# Designing a nanobody against a Nocardia HicA toxin

The target is a type II toxin-antitoxin system HicA family toxin from Nocardia.

Target sequence: MISEQPTRTILQELIRSGWSRKRQGKGSHSLWQCPTGQHSVTVPDGHTTIRAGVVRSIRKAVDGCSC

Starting nanobody, numbered sequentially along the chain: EVQLLESGGGEVQPGGSLRLSCAASGFTFSLAAMSWYRQAPGKQREWVSTINRIGVTEYAESVKGRFTISRDNAKNTLYLQMSSLRAEDTAVYYCAAARRGGSFYSLRNEGYYDYWGQGTLVTVKP

This is the structural model for those sequences.
Amino acid sequence: MISEQPTRTILQELIRSGWSRKRQGKGSHSLWQCPTGQHSVTVPDGHTTIRAGVVRSIRKAVDGCSC
Amino acid sequence: EVQLLESGGGEVQPGGSLRLSCAASGFTFSLAAMSWYRQAPGKQREWVSTINRIGVTEYAESVKGRFTISRDNAKNTLYLQMSSLRAEDTAVYYCAAARRGGSFYSLRNEGYYDYWGQGTLVTVKP
Repeated sequence: MISEQPTRTILQELIRSGWSRKRQGKGSHSLWQCPTGQHSVTVPDGHTTIRAGVVRSIRKAVDGCSC
Repeated sequence: EVQLLESGGGEVQPGGSLRLSCAASGFTFSLAAMSWYRQAPGKQREWVSTINRIGVTEYAESVKGRFTISRDNAKNTLYLQMSSLRAEDTAVYYCAAARRGGSFYSLRNEGYYDYWGQGTLVTVKP
């Protein structure tokens, strides 16, 4: 079951999966991209926690990348 | 055709060491996440360790500090160095591959893996 997670935990998941911050977004969000740059996901990394629905979306993006 | 062929299993005394190998073919090994699972008699198959396509590793708590997963992309081979072996490590060890990226959250899920080897038996004798 996917639950709310600390932001640092989700950022660690992204980094450990080879994703990196592409651009600092507006406000409390950043754009992150996969190792080849072909996939990206917006992350609310200005917040201390990330809500479960957003956690699910980020993990789905990571899981869908085959590059 | 995809093949994962485990080897290196055998009988060992408690405290001993073994190195398992998994030879892979039929897919792009360097883009795959690779895992070891094990299944003891009468038990469900359990996750042991994962190494993702960029070389980041995770381990089940029960094997941390004793087992080391590694990969050689030039040889299309996955390894598991096991040391300080215990009776509870007795199991059939399986190599598994996922052809897509994944967070470690997903990579611990047995159902995430596309391909499985036949297994190699490790027996830690009393």

All structures and binding outcomes here are computed, not measured.

## CDR2 and the target's chain ends

Problem: The binder's Arg53 hydrogen-bonds to the backbone of target Cys67, its Ile54 grazes target Ile15 to Gly18, and its Arg99 makes no steady contact. Would ordering p.Arg53Lys + p.Ile54Glu + p.Arg99Leu give me a better binder?

Solution: No, a far worse one is predicted, and the starting design remains the incumbent, the best so far. No reliable pose emerges, so contacts cannot explain the loss.

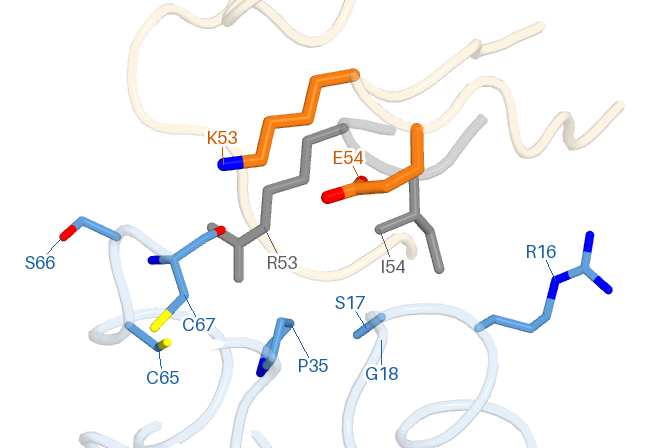
Swaps p.Arg53Lys + p.Ile54Glu near target Arg16 and Cys67, with old side chains gray, new ones orange and target residues blue. The close-ups each come from a single predicted structure, whose polar contacts are dashed; a bond that most other predictions lack is treated as absent in the text.

Problem: Besides the bond from Arg53, the binder rests Val56 on target Arg16 and Tyr105 on target Ile2 and Arg59. Does p.Arg53Val + p.Val56Tyr + p.Tyr105Ser leave binding unchanged?

Solution: No, predicted binding drops sharply. The design cannot be placed with confidence. Valine has no side-chain donor and serine has no ring, so it may lose two supports at once.

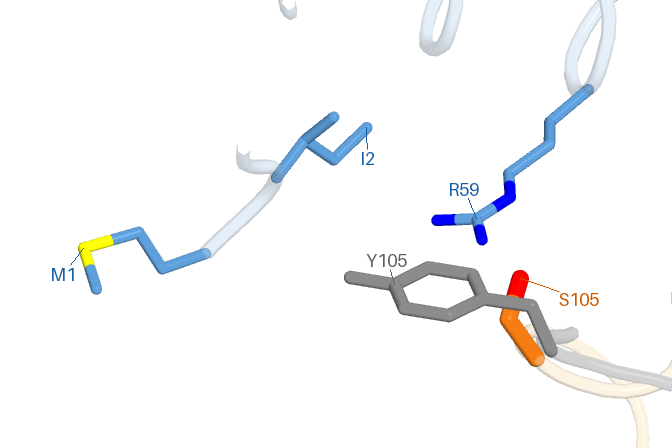
Swap p.Tyr105Ser beside target Met1, Ile2 and Arg59.

Problem: The binder's Phe104 lies against target Arg16, while its Arg53 bonds to target Cys67. Is p.Arg53Lys + p.Phe104Glu a stronger binder than the incumbent?

Solution: Yes, it is predicted to be far stronger, and both swaps carry forward. Glu104 keeps the packing on target Arg16 and adds a salt bridge, while Lys53 bonds to the backbones of target Cys65 and Cys67. The binder's Ser103 gains packing on target Arg59 and Val62 and a side-chain bond to Asp63, though its Gly101 and Tyr112 lose bonds to the target backbone. Charge pairing and closer seating probably help, but neither swap is tested alone.

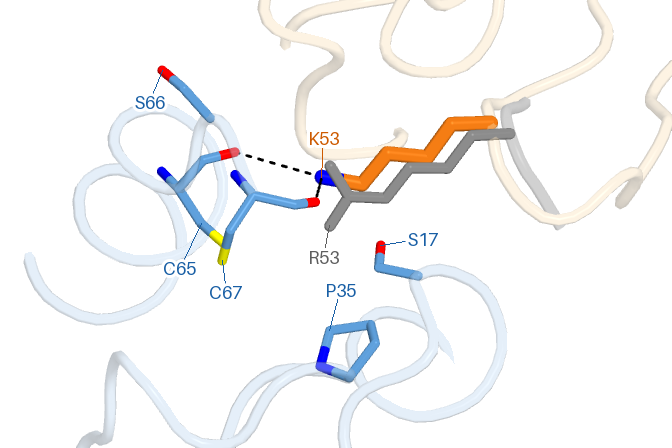
Swap p.Arg53Lys beside target Cys65, Ser66 and Cys67.

Problem: The binder's Ile54 now rests on target Ser17, its Thr57 backbone bonds to target Arg16, and its Tyr105 lies on target Ile2 and Arg59. Does p.Ile54Asp + p.Thr57Gln + p.Tyr105Phe hurt binding?

Solution: Yes, predicted binding suffers badly, and the incumbent stays. With no dependable pose, the cause is uncertain, though putting a charge in place of a packed hydrophobic side chain may be costly.

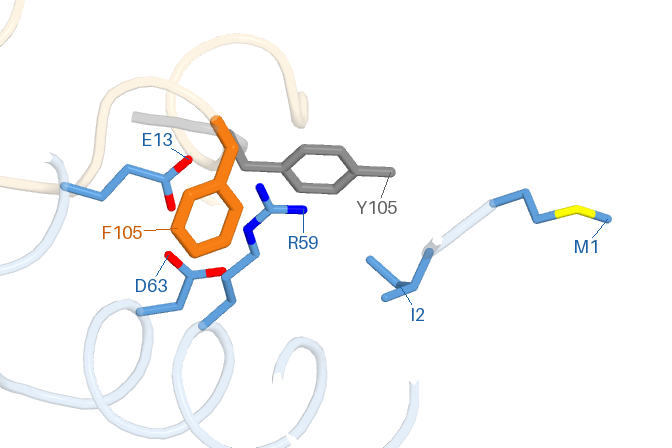
Swap p.Tyr105Phe near target Met1, Ile2 and Arg59.

## The rim near target Ser66 and Asp63

Problem: The binder's Leu31, in CDR1, brushes target Ser66 and Cys67, and its Arg100, in CDR3, skims target Asp63, Cys65 and Ser66. Would ordering p.Leu31Arg + p.Arg100Tyr give me a better binder?

Solution: Yes, a better binder is predicted, and it becomes the incumbent. Arg31 packs against target Cys67 and Tyr100 against target Ser66. Firming up glancing contacts plausibly explains the gain, though each swap's share is unknown.

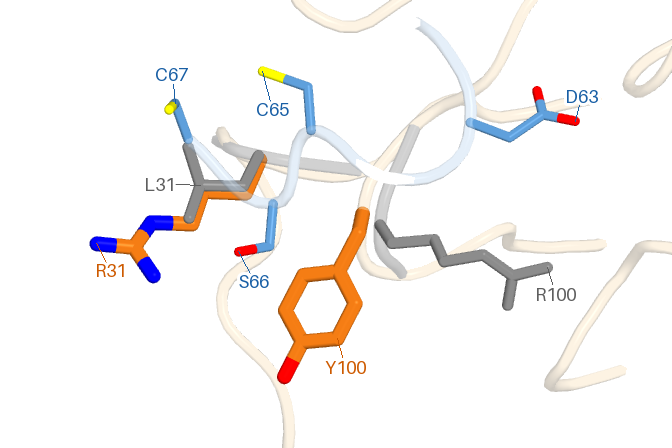
Swaps p.Leu31Arg + p.Arg100Tyr near target Asp63, Ser66 and Cys67.

Problem: The binder's Glu58 just reaches target Arg16, its Asn109 has no lasting contact, and its Tyr112 both packs against and hydrogen-bonds to target Asp63. Does p.Glu58Gln + p.Asn109Gln + p.Tyr112Trp leave binding unchanged?

Solution: No, predicted binding goes up, and all three swaps are kept. Trp112 lies on target Asp63 without the hydrogen bond, and neither glutamine gains a contact. The larger ring may cover more surface, but the contacts do not clearly explain the gain.

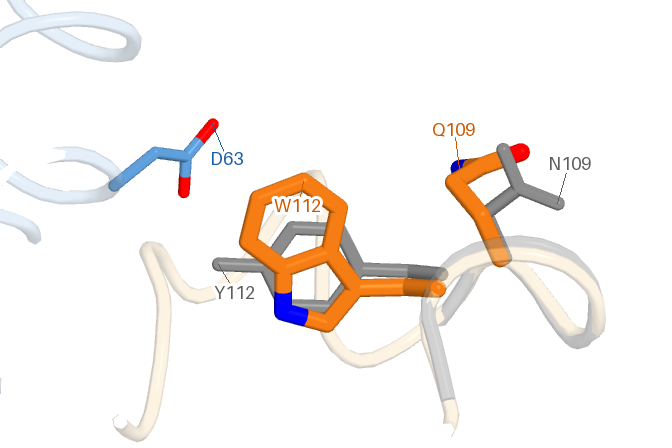
Swaps p.Asn109Gln + p.Tyr112Trp with target Asp63.

## Around target Arg16 and Asp63

Problem: The binder's Asn52 bonds to the backbone of target Arg16. Its Ser103 sits against target Arg59 and Val62 and bonds to Asp63 through both backbone and hydroxyl. Is p.Asn52Phe + p.Ser103Asn stronger than the incumbent?

Solution: No, it is predicted to be far weaker and is dropped. No convincing complex forms. Phenylalanine cannot supply the hydrogen bond, and asparagine may fit poorly in serine's place.

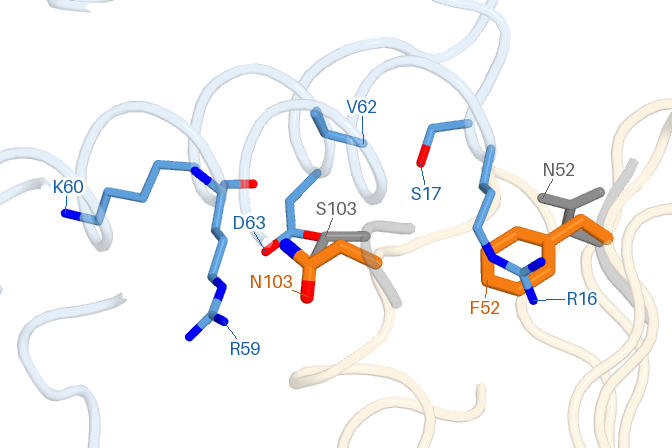
Swaps p.Asn52Phe + p.Ser103Asn laid onto the incumbent's pose, near target Arg16, Arg59 and Asp63.

Problem: The binder's Glu104 forms a salt bridge with target Arg16, and its Trp112 leans on target Asp63. Does going back with p.Glu104Phe + p.Trp112Tyr hurt binding?

Solution: Yes, it hurts predicted binding, so the incumbent stays. Phe104 still packs against target Arg16 but loses the salt bridge, and the binder's Ser103 loses its packing on target Arg59. Tyr112 regains its bond to target Asp63. The result fits a useful charge pair, although the smaller ring at 112 may also matter.

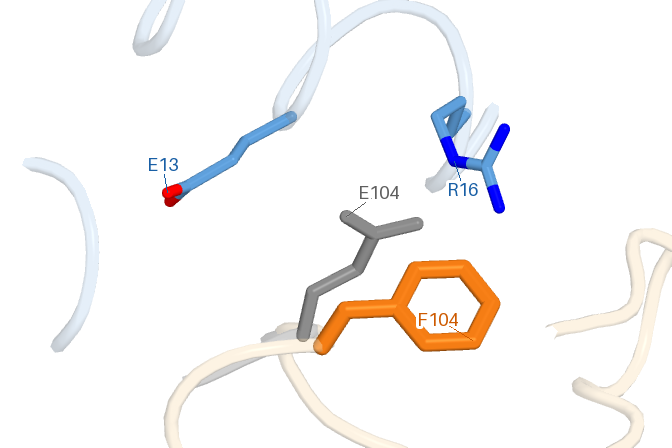
Swap p.Glu104Phe beside target Glu13 and Arg16.

Problem: The binder's Asn52 holds the backbone of target Arg16, while its Tyr105 bonds to the backbone of target Met1 and lies on Ile2 and Arg59. Would ordering p.Asn52Gln + p.Tyr105Glu improve on the incumbent?

Solution: No, a far worse binder is expected. Its pose is uncertain. Glutamine may overreach the backbone, and glutamate lacks tyrosine's broad packing face.

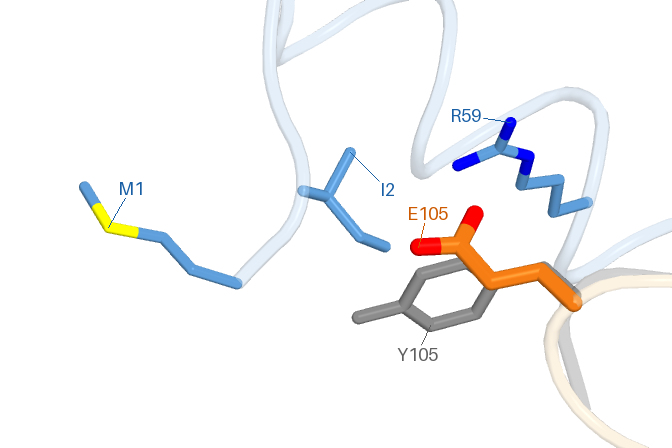
Swap p.Tyr105Glu laid onto the incumbent's pose, near target Met1, Ile2 and Arg59.

Problem: The binder's Val56 touches target Arg16, and its Ser103 nestles among target Arg59, Val62 and Asp63. Does p.Val56Ala + p.Ser103Gly leave binding unchanged?

Solution: No, computed binding falls steeply. Ala56 still touches target Arg16, but Gly103 retains only its backbone bond to target Asp63, and the binder's Lys53 lets go of target Cys65. Losing serine's hydroxyl and packing seems the likelier cause.

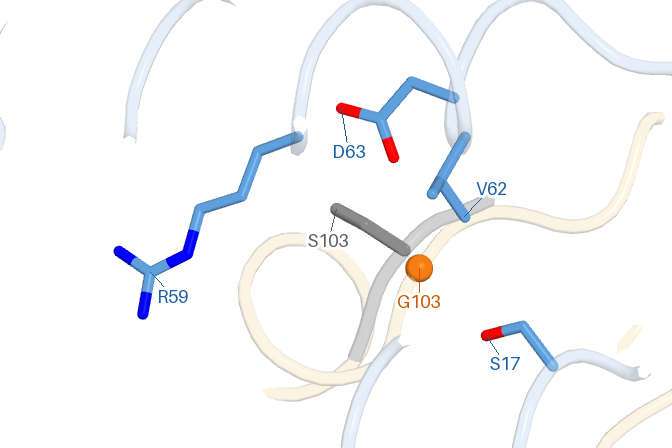
Swap p.Ser103Gly among target Arg59, Val62 and Asp63.

Problem: The binder's Glu104 pairs with target Arg16, and its Ser106 hydrogen-bonds to target Asp63. Is p.Glu104Trp + p.Ser106Phe stronger than the incumbent?

Solution: No, it is modelled as far weaker. There is no trustworthy pose, but two charged target residues would trade polar partners for bulky rings, which probably suits them poorly.

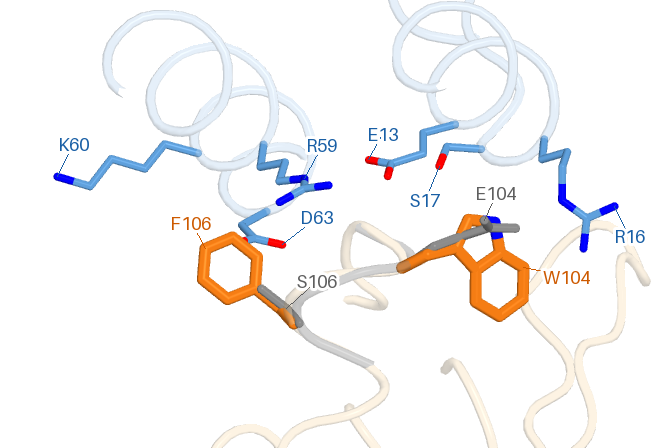
Swaps p.Glu104Trp + p.Ser106Phe laid onto the incumbent's pose, near target Arg16 and Asp63.

Problem: The binder's Tyr100 rests on target Ser66, and its Ser103 offers a hydroxyl to target Asp63. Does p.Tyr100Phe + p.Ser103Phe hurt binding?

Solution: Yes, the predicted loss is large. Phe100 stays on target Ser66. Phe103 reaches target Ile10, Glu13 and Leu14 as well as Arg59 and Val62, but gives up the side-chain bond to Asp63. The binder's Lys53 also loses target Cys65, and its Tyr105 loses target Ile2. The added bulk may shift the binder, so that wider local contact means a poorer overall fit.

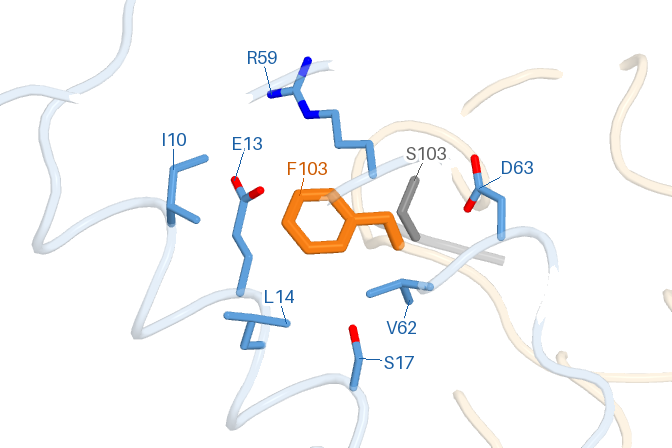
Swap p.Ser103Phe among target Ile10, Glu13, Leu14, Arg59, Val62 and Asp63.

## CDR2 and CDR3 along the target's helices and loops

Problem: The binder's Lys53 bonds to the backbones of target Cys65 and Cys67, and its Tyr100 covers the intervening Ser66. Would ordering p.Lys53Leu + p.Tyr100Phe give me a better binder?

Solution: No, the prediction is far worse. Leu53 makes no stable contact, while Phe100 preserves the packing. This points to the loss of lysine's amine, a good donor for backbone oxygens, though a role for tyrosine's hydroxyl is not excluded.

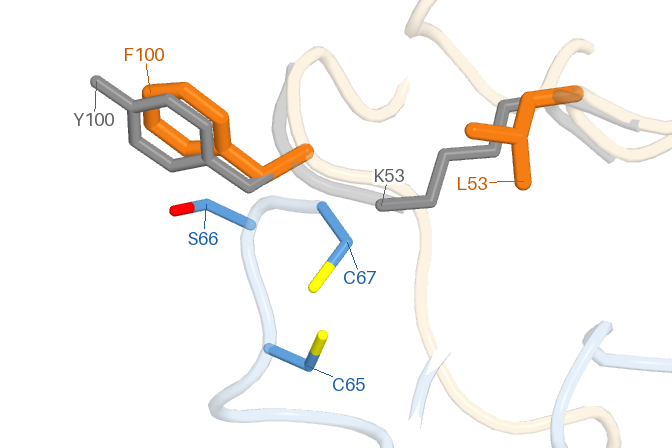
Swaps p.Lys53Leu + p.Tyr100Phe beside target Cys65, Ser66 and Cys67.

Problem: The binder's Gly102 lightly touches target Val62 and Asp63, which its Ser103 contacts closely. Does p.Gly102Thr + p.Ser103Asp leave binding unchanged?

Solution: No, expected binding goes far down. The design finds no clear placement. Aspartate probably repels target Asp63, and threonine may restrict a loop shape that glycine allows.

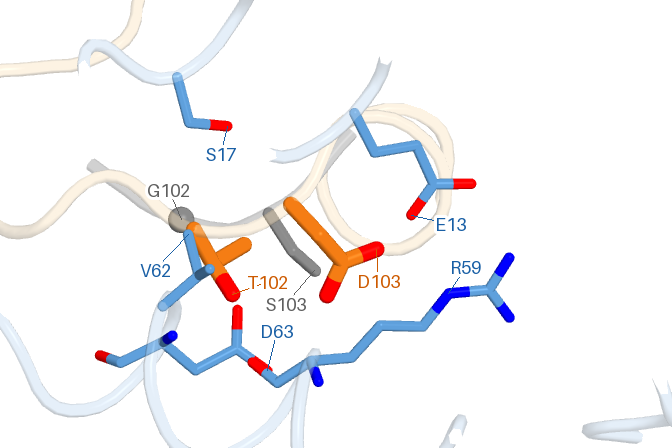
Swaps p.Gly102Thr + p.Ser103Asp laid onto the incumbent's pose, near target Val62 and Asp63.

Problem: The binder's Ile54 skims target Ile15 to Gly18, and its Tyr100 lies on target Ser66. Is p.Ile54Val + p.Tyr100Arg stronger than the incumbent?

Solution: No, it is predicted to be about equivalent, and the incumbent stays. Val54 packs against target Gly18, while Arg100 only brushes target Asp63, Cys65 and Ser66. The binder's Arg31 recovers packing on target Cys67, which the incumbent has lost. Small gains and losses may cancel.

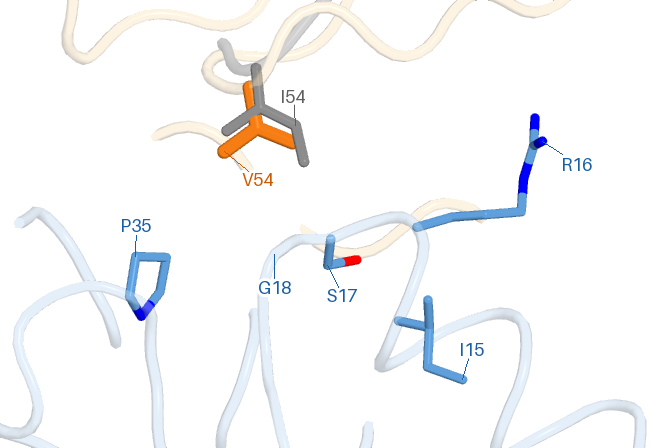
Swap p.Ile54Val near target Ile15 to Gly18 and Pro35.

Problem: The binder's Arg31 grazes target Ser66, its Lys53 bonds to target Cys65 and Cys67, and its Ile54 brushes target Ile15 to Gly18. Does p.Arg31Leu + p.Lys53Ile + p.Ile54Ser hurt binding?

Solution: Yes, modelled binding is much weaker. No pose is reliable, but isoleucine cannot make lysine's hydrogen bonds, a likely cost shared with valine and leucine at this position.

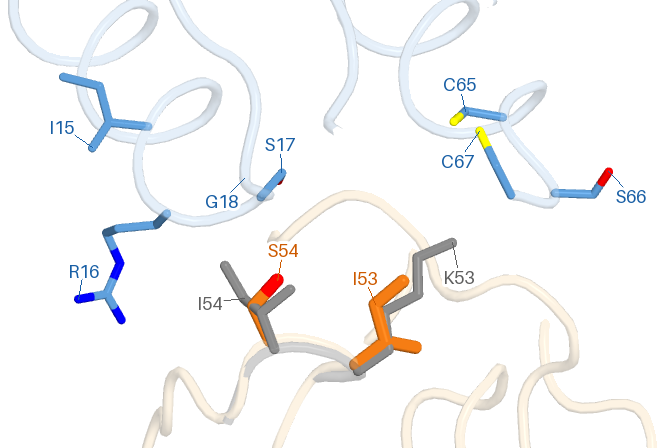
Swaps p.Lys53Ile + p.Ile54Ser laid onto the incumbent's pose, near target Gly18, Cys65 and Cys67.

Problem: The binder's Asn52 bonds to the backbone of target Arg16, and its Ile54 grazes the same stretch. Would ordering p.Asn52Arg + p.Ile54Phe give me a better binder?

Solution: No, a far worse one is predicted. The complex is poorly defined. Both larger side chains may crowd the site, and arginine would bring positive charge close to target Arg16.

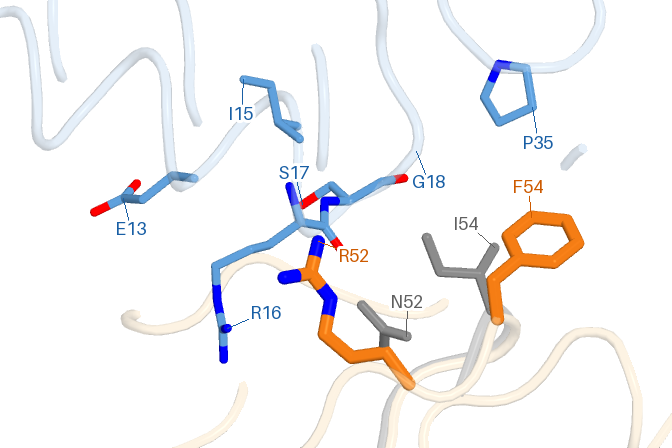
Swaps p.Asn52Arg + p.Ile54Phe laid onto the incumbent's pose, near target Ile15 to Gly18.

Problem: The binder's Asn52 and Glu104 hold target Arg16 by its backbone and side chain respectively. Does p.Asn52Ser + p.Glu104Asp leave binding unchanged?

Solution: No, predicted binding drops greatly. Ser52 hardly reaches target Arg16, and Asp104 keeps the salt bridge but packs against target Glu13 instead, a like charge. The binder's Gln58 settles on target Arg16, while its Lys53 loses target Cys65. Reach apparently matters as well as polarity and charge.

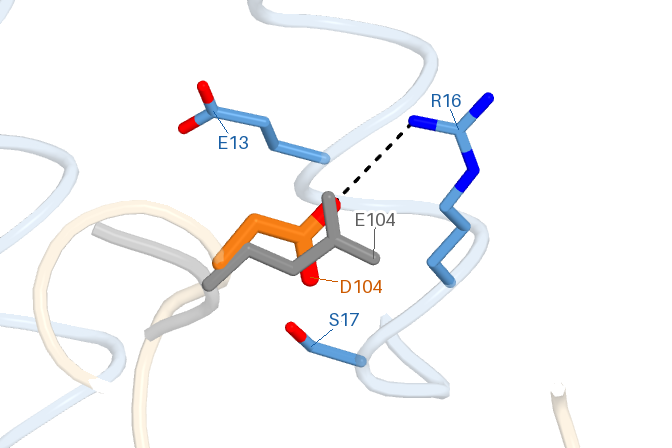
Swap p.Glu104Asp beside target Glu13, Arg16 and Ser17.

Problem: The binder's Ser103 and Ser106 bond to target Asp63, and its Tyr105 contacts target Met1, Ile2 and Arg59. Is p.Ser103Tyr + p.Tyr105Leu + p.Ser106Arg stronger than the incumbent?

Solution: No, it is computed to be far weaker. No credible pose results. Arginine could in principle pair with target Asp63, but large side chains probably do not fit where the serines sit.

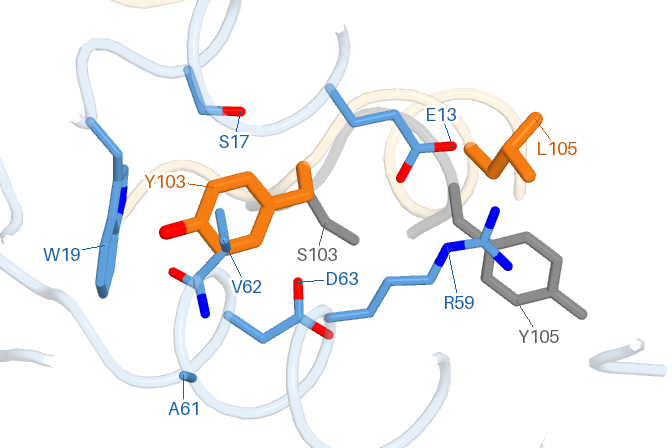
Swaps p.Ser103Tyr + p.Tyr105Leu laid onto the incumbent's pose, near target Arg59, Val62 and Asp63.

## The whole interface

The best design carries p.Leu31Arg + p.Arg53Lys + p.Glu58Gln + p.Arg100Tyr + p.Phe104Glu + p.Asn109Gln + p.Tyr112Trp. It is predicted to bind far better than the start, with a confidently modelled interface.

Final sequence: EVQLLESGGGEVQPGGSLRLSCAASGFTFSRAAMSWYRQAPGKQREWVSTINKIGVTQYAESVKGRFTISRDNAKNTLYLQMSSLRAEDTAVYYCAAARYGGSEYSLRQEGWYDYWGQGTLVTVKP

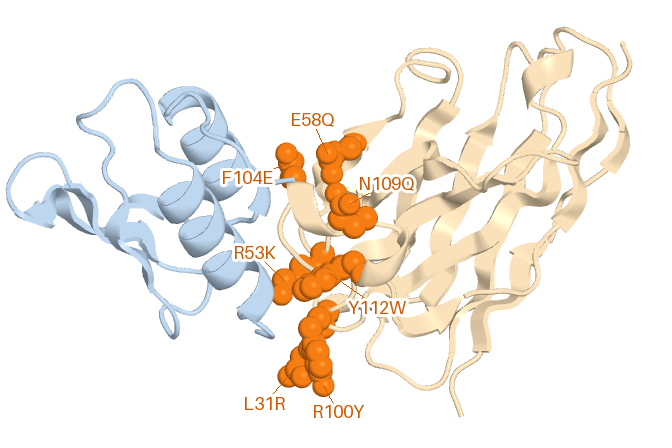
The final complex, with the target pale blue, the binder pale orange and side chains that differ from the start as orange spheres.

Because swaps always come in groups, preferences at single positions are inferences. Around target Arg16, the predictions favor a binder with Asn52 for the backbone bond, Glu104 for charge and reach, Val56 for packing and a backbone bond from Thr57. At target Asp63, they favor the small hydroxyl side chains of the binder's Ser103 and Ser106, with Trp112 alongside. The binder's Lys53 supplies a donor to the target's C-terminal backbone, and its Tyr105 brings a ring and a hydrogen bond to the target's N-terminus and nearby Arg59.

Binder positions 54 and 100 allow some latitude, accepting valine and arginine together. The predictions favor avoiding hydrophobic residues at 53, acids at 54, bulk at 52, 103 or 106, glycine or an acid at 103, shortening 52 and 104 together, and replacing Tyr105.